Biochemist: The target is a LAGLIDADG homing endonuclease from Bacillaceae.

Target sequence: MSVIYNFNEWKVSGEKATPISPKGYKLLRIKTGFKIGTILYHYYVKGLSISQIKKTVARNLSLTNIRGVIKGFGKQASRESMEAYKVFMEMLKDEPETLDVIFGIK

Starting minibinder: PDWEEWAKHFPVRGLRLSQRLLRALIIIWRREGKPEKIADIRRYQAILDAVEIEIRRQIAAGNQ

Structure prediction before any mutation:
């Protein structure tokens, strides 16, 4: 390993620092996990675009992060985030009206 | 809203899906620890509590 991560969890090369460790990506996934249900609801149930979602309910996330939530994050998501995505998709198929109860604004 | 009355409209399978979703989301939300989200956390916890009560009621009645 030619670059040793420290407590910043980033590779620094010239002017750029990018996450290249599991810890760096995990911190990013924790931040998106807080919004996972809300993002999925507005995309799959309310039909908002990724841009509209960013402008309304996920301003602190990049378009790439929001797209990642929508596509299920792959293997780097936290266990709770993966469970939430999996169950959300099952409910969207089987019990979509329950999602309006859980995530709907009253 | 009366979440216990709402929960009675679902079979156990649907209640278990709601339970799994809410448990995962509440864990995520509690880890973030934002004070302004406490009311949201309390709402989802109330729904989860009602779901779990209804699951126990239906299992005791022999429903699966």
């Amino acid at each position: 390993m030619s670059v040793i991560y420290n407590f910043n969890e980033w590779k620094v090369s010239g002017e750029k620092a990018t996450p290249i460790s599991p810890k760096g990506y995990k911190l990013l996934r924790i931040k998106t996990g807080f919004k996972i249900g809300t993002i999925l609801y507005h995309y799959y149930v309310k039909g908002l675009s990724i841009s509209q979602i960013k402008k309304t309910v996920a301003r602190n996330l990049s378009l790439t992060n929001i797209r990642g939530v929508i596509k299920g994050f792959g293997k780097q998501a936290s266990r709770e985030s993966m469970e939430a995505y999996k169950v959300f998709m099952e409910m969207l198929k089987d019990e979509p009206e329950t999602l309006d109860v859980i995530f709907g604004i009253k | 809203p009366d979440w216990e009355e709402w929960a009675k409209h679902f079979p156990v399978r649907g209640l278990r899906l709601s339970q799994r979703l809410l448990r995962a989301l509440i864990i995520i939300w509690r880890r973030e620890g934002k004070p302004e989200k406490i009311a949201d956390i309390r709402r989802y916890q109330a729904i989860l509590d009602a779901v779990e009560i209804e699951i126990r009621r239906q299992i005791a009645a022999g429903n699966q």

All structures and binding outcomes here are computed rather than measured.

Does the binder mutation I27E enhance binding?

Structural biologist: No, it reduces predicted binding. I27, in the binder's second helix, rests against target E80, and the variant has no reliable pose. A glutamate there probably repels E80.

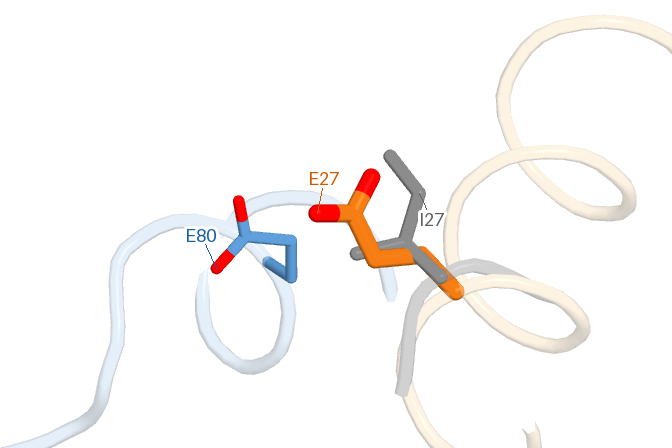
I27E overlaid on the earlier pose by target E80, with the old side chain gray, the new one orange and target residues blue. In every panel, a dashed line is a polar contact in that particular model; the description keeps to bonds found in a majority of the models.

Biochemist: Give me a call on I28M: keep, cut, or indifferent?

Structural biologist: Cut; modelled binding worsens. Binder I28 fits against target G33, F34 and E80, while the methionine variant cannot be placed with confidence. A branched side chain may fit better than a long, flexible one.

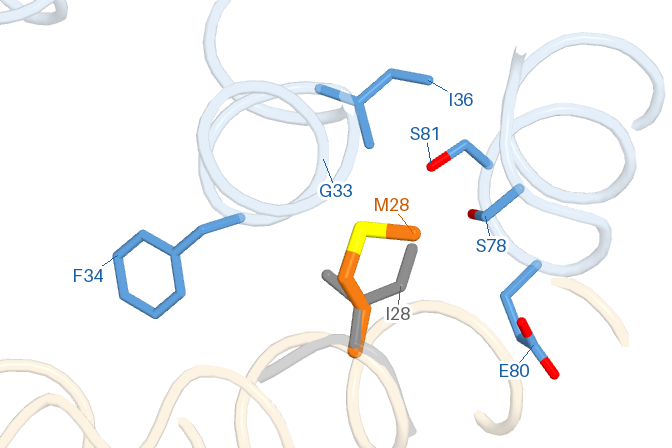
I28M overlaid on the earlier pose, near target G33, F34 and E80.

Biochemist: Is L21N an upgrade or a downgrade?

Structural biologist: A predicted downgrade, with no dependable pose. Binder L21, in the second helix, meets a hydrophobic patch of target A84, V87, M91 and F103. Burying a polar amide there is likely costly.

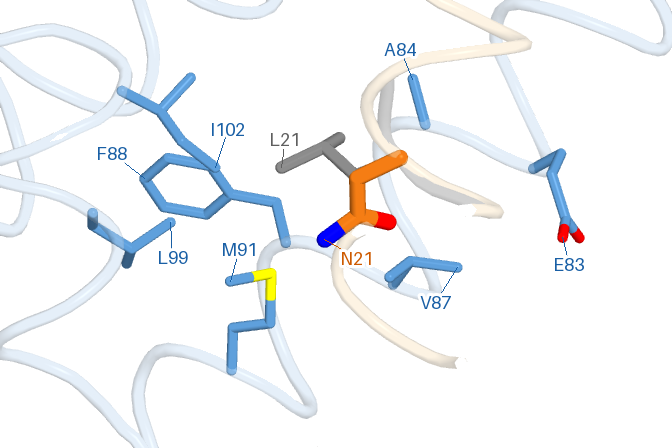
L21N overlaid on the earlier pose, near target A84, V87 and M91.

Biochemist: After K37Y, does binding go down?

Structural biologist: No, predicted binding rises sharply, making this the best design so far. In the binder's loop, K37 touches target F34 but sits near the positive target K35. Tyrosine lies against both and hydrogen-bonds to target N60. Binder E32, D40 and I41 also gain contacts around target G33 and F34, though binder W29 loses a hydrogen bond. Relief of charge repulsion plausibly contributes.

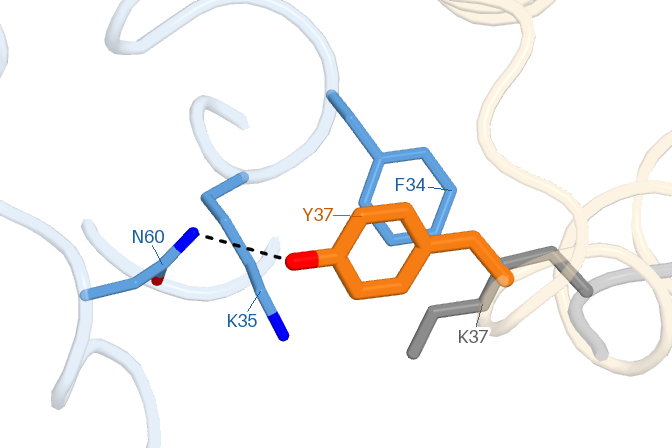
K37Y with target F34, K35 and N60.

Biochemist: With Y37 carried forward, tag L21A: better, worse or tie.

Structural biologist: Far worse in the prediction, with no trustworthy pose. Alanine is nonpolar, but probably too short to fill the space leucine occupies between target A84, V87, M91 and F103.

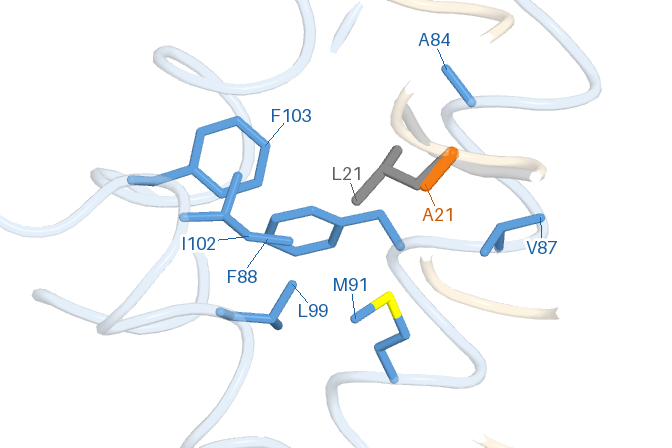
L21A overlaid on the earlier pose, near target A84, V87, M91 and F103.

Biochemist: Does R43Q bind less or more avidly than the best design so far?

Structural biologist: Much less avidly, as modelled. R43, in the binder's third helix, hydrogen-bonds to the backbone of target V101. The variant's placement is uncertain; glutamine may lack the reach.

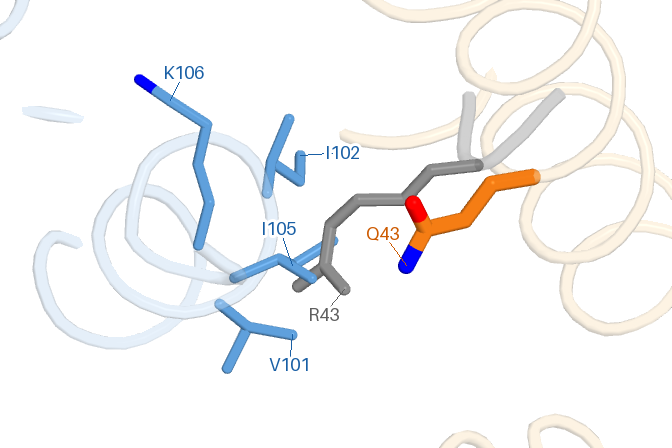
R43Q with target V101, I102, I105 and K106.

Biochemist: Does R20G enhance binding?

Structural biologist: No, it greatly reduces predicted binding and leaves the pose unresolved. Binder R20 forms salt bridges with target E83 and E90 and leans on V87, despite the target's nearby K86. Glycine offers none of this and may loosen the second helix.

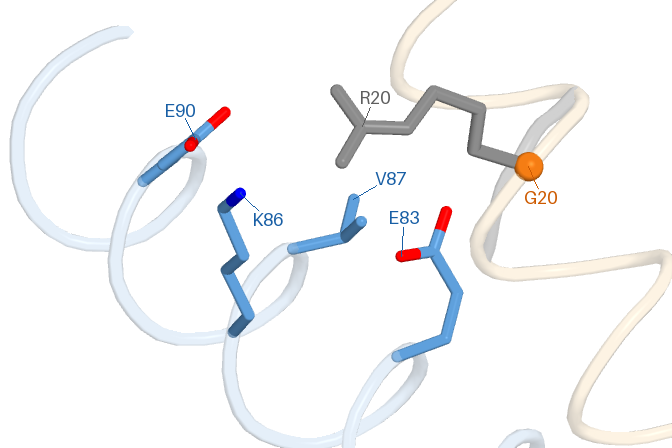
R20G overlaid on the earlier pose, near target E83, K86, V87 and E90.

Biochemist: Keep, cut, or indifferent on L21F?

Structural biologist: Cut; computed binding worsens greatly, without a credible pose. The ring may be too bulky for leucine's place by target M91 and F103. Alongside asparagine and alanine, this suggests that size and hydrophobicity both matter.

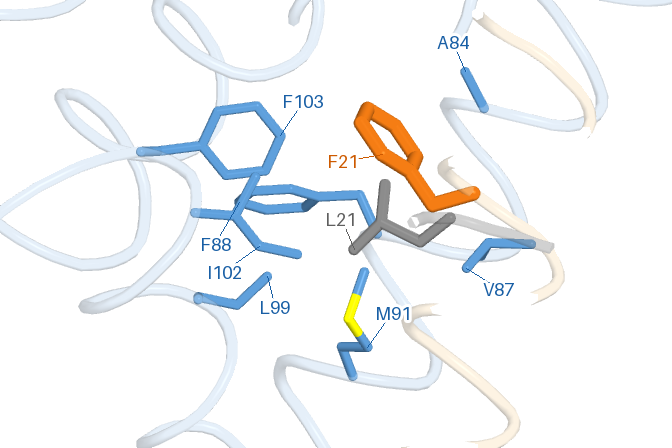
L21F with target A84, V87, M91 and F103.

Biochemist: Is A24F an upgrade or a downgrade?

Structural biologist: A predicted downgrade. Binder A24, in the second helix, touches target E83 and A84, and phenylalanine also reaches E80. A large aromatic ring may suit these acidic surroundings poorly despite the added contact.

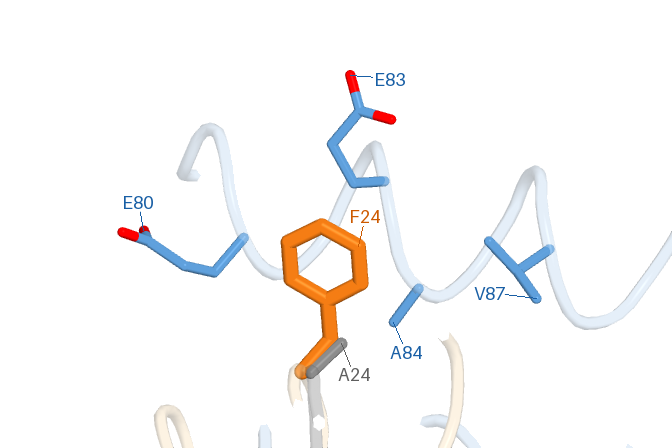
A24F near target E80, E83 and A84, with the old binder overlaid on the new pose.

Biochemist: Does binding fall after R20H?

Structural biologist: Yes, predicted binding falls steeply, and no clear pose emerges. Histidine is shorter than arginine and mostly neutral, so it probably cannot replace the salt bridges to target E83 and E90.

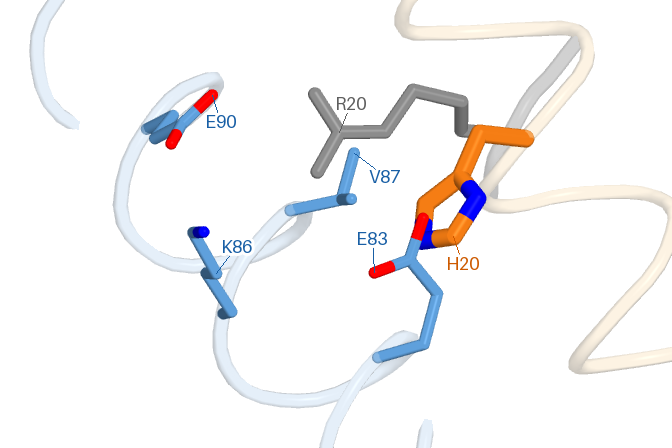
R20H overlaid on the earlier pose, near target E83, V87 and E90.

Biochemist: Tag L22P with E32D: better, worse or tie.

Structural biologist: Far worse as computed, with no settled pose. Binder L22 only grazes target I102, while binder E32 hydrogen-bonds to the backbone of target G33. Proline could disrupt the second helix and aspartate could fall short, but their effects cannot be separated.

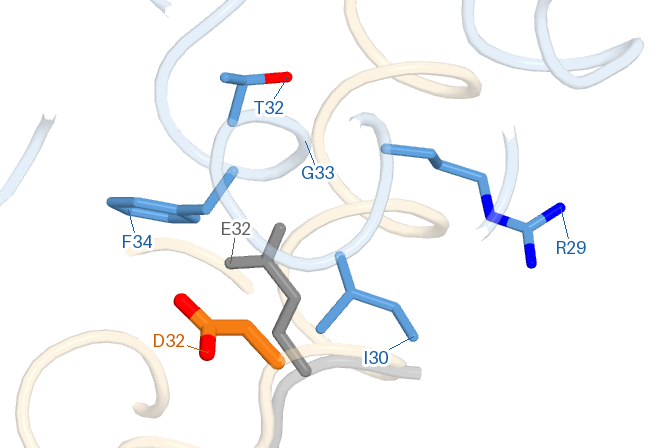
E32D overlaid on the earlier pose, near target T32, G33 and F34.

Biochemist: Does S18L bind less or more avidly?

Structural biologist: Far less avidly, by prediction. Binder S18, in the second helix, just brushes target M91, T98 and I102. The variant has no convincing pose, perhaps because leucine needs more room.

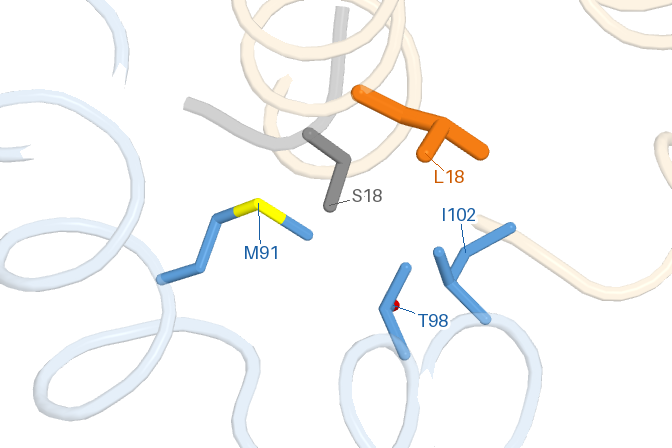
S18L with target M91, T98 and I102.

Biochemist: Does L17D enhance binding?

Structural biologist: No, expected binding drops heavily, and the pose is uncertain. Binder L17 covers target V87, E90 and M91. Aspartate would likely sacrifice hydrophobic packing and repel E90.

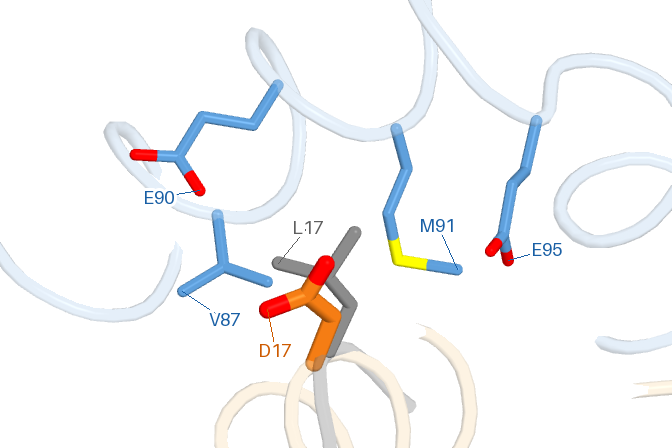
L17D overlaid on the earlier pose, near target V87, E90 and M91.

Biochemist: What is your call on S18M?

Structural biologist: Cut; predicted binding is far worse. Methionine presses on target T98, which serine only skims, and the binder shifts. Binder F10 replaces W6 against T98, while binder Y37 loses target K35 and binder I41 loses target F34. Again, crowding seems likely.

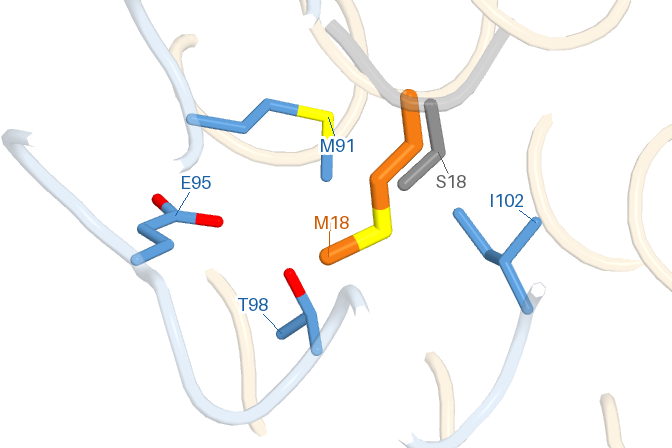
S18M with target M91, E95, T98 and I102.

Biochemist: Is W6I an upgrade or a downgrade?

Structural biologist: A modelled upgrade, and now the best design so far. W6, in the binder's first helix, lies on target T98 and V101; isoleucine hardly reaches V101. However, binder F10 now meets both and binder P11 meets target E95, although some contacts elsewhere disappear. The smaller side chain may let this region settle closer.

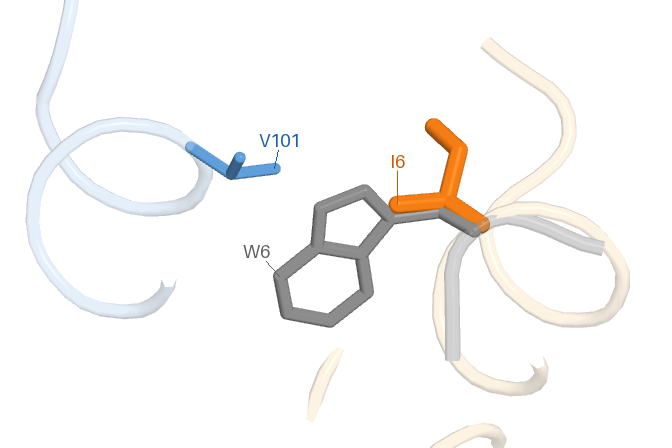
W6I near target V101, with the old binder overlaid on the new pose.

Biochemist: With I6 retained, does R30P lower binding?

Structural biologist: No, predicted binding stays about level, so R30 remains. This position, late in the second helix, trades target Y5 for F34. Binder Y44 gains a hydrogen bond to the F34 backbone, while binder R31 loses its salt bridge to target E80. These changes may offset each other.

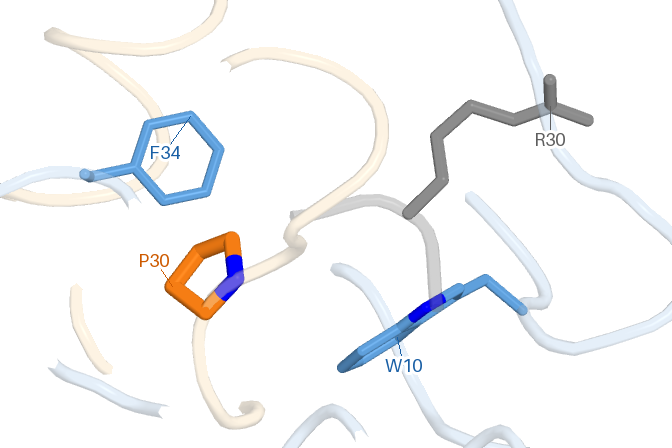
R30P near target W10 and F34, with the old binder overlaid on the new pose.

Biochemist: Better, worse or tie for P11T?

Structural biologist: Better in the prediction, so it becomes the best design so far. Threonine keeps this binder loop against target E95 and adds a hydrogen bond to it, which proline cannot donate. That may outweigh packing lost at binder L25 and R30.

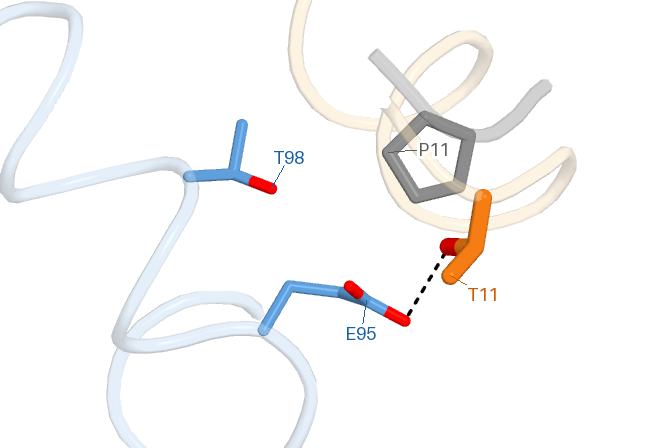
P11T with target E95 and T98.

Biochemist: Does A24L with Y37G bind less or more avidly?

Structural biologist: More avidly, as modelled, and both are carried forward. Leucine touches target E80, E83 and A84, as alanine does by now. Glycine gives up tyrosine's packing on target F34 and K35, keeping only a faint touch of F34. Elsewhere, binder R13, R30 and E32 gain packing, while binder R20 loses its bridge to target E90. The contacts do not clearly explain the gain, and neither mutation can be credited alone.

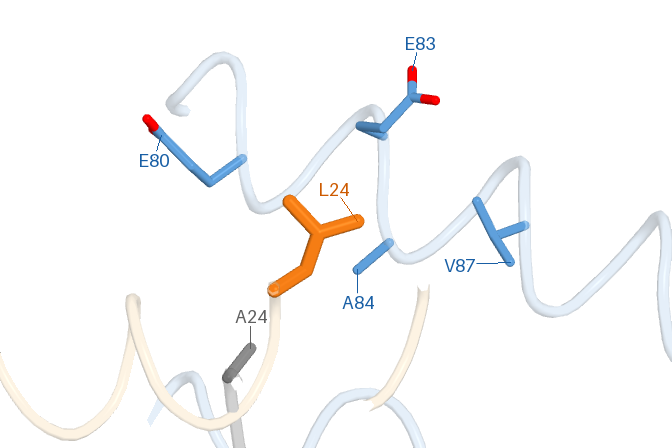
A24L with target E80, E83, A84 and V87.

Biochemist: Does L17M with G37Y enhance binding?

Structural biologist: No, it reduces predicted binding. Tyrosine regains target F34 and K35, but methionine loses target V87 while keeping E90 and M91. Binder R13 also loses its bridge to target E90, and binder T11 its packing on target E95. Either mutation could be responsible, and neither is kept.

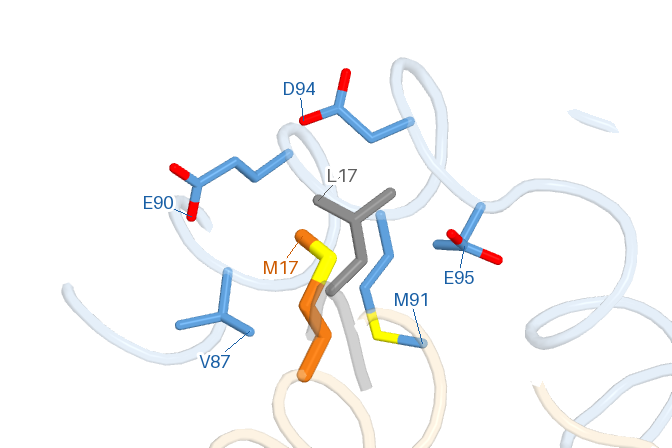
L17M with target V87, E90 and M91.

Biochemist: Which design is best overall?

Structural biologist: The one carrying W6I, P11T, A24L and K37G, which is predicted to bind far better than the start.

Its sequence: PDWEEIAKHFTVRGLRLSQRLLRLLIIIWRREGKPEGIADIRRYQAILDAVEIEIRRQIAAGNQ

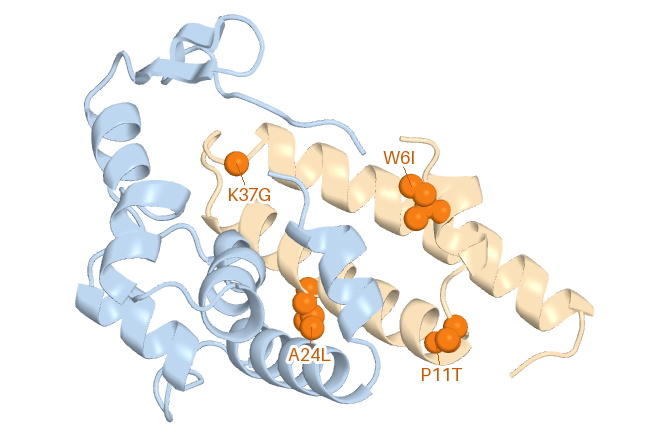
The final complex, with the target pale blue, the binder pale orange and side chains that differ from the start as orange spheres.

Biochemist: What does this target want from a binder?

Structural biologist: The predictions favor a second helix with well-fitted aliphatic side chains: leucines at 17 and 21 against the patch around target M91, and isoleucines at 27 and 28 near target E80. They also favor arginine at binder 20 for target E83, and at binder 43 for the target backbone around V101 and I102.

Toward the edges, they prefer isoleucine to tryptophan at binder 6, and a threonine at 11 that hydrogen-bonds to target E95. An uncharged residue at binder 37 seems to suit target K35, though glycine there and leucine at 24 are supported only as a pair.

On the binder, they argue against acids at 17 and 27, bulk at 18, phenylalanine at 21 or 24, small or polar residues at 21, and shorter replacements for R20 or R43.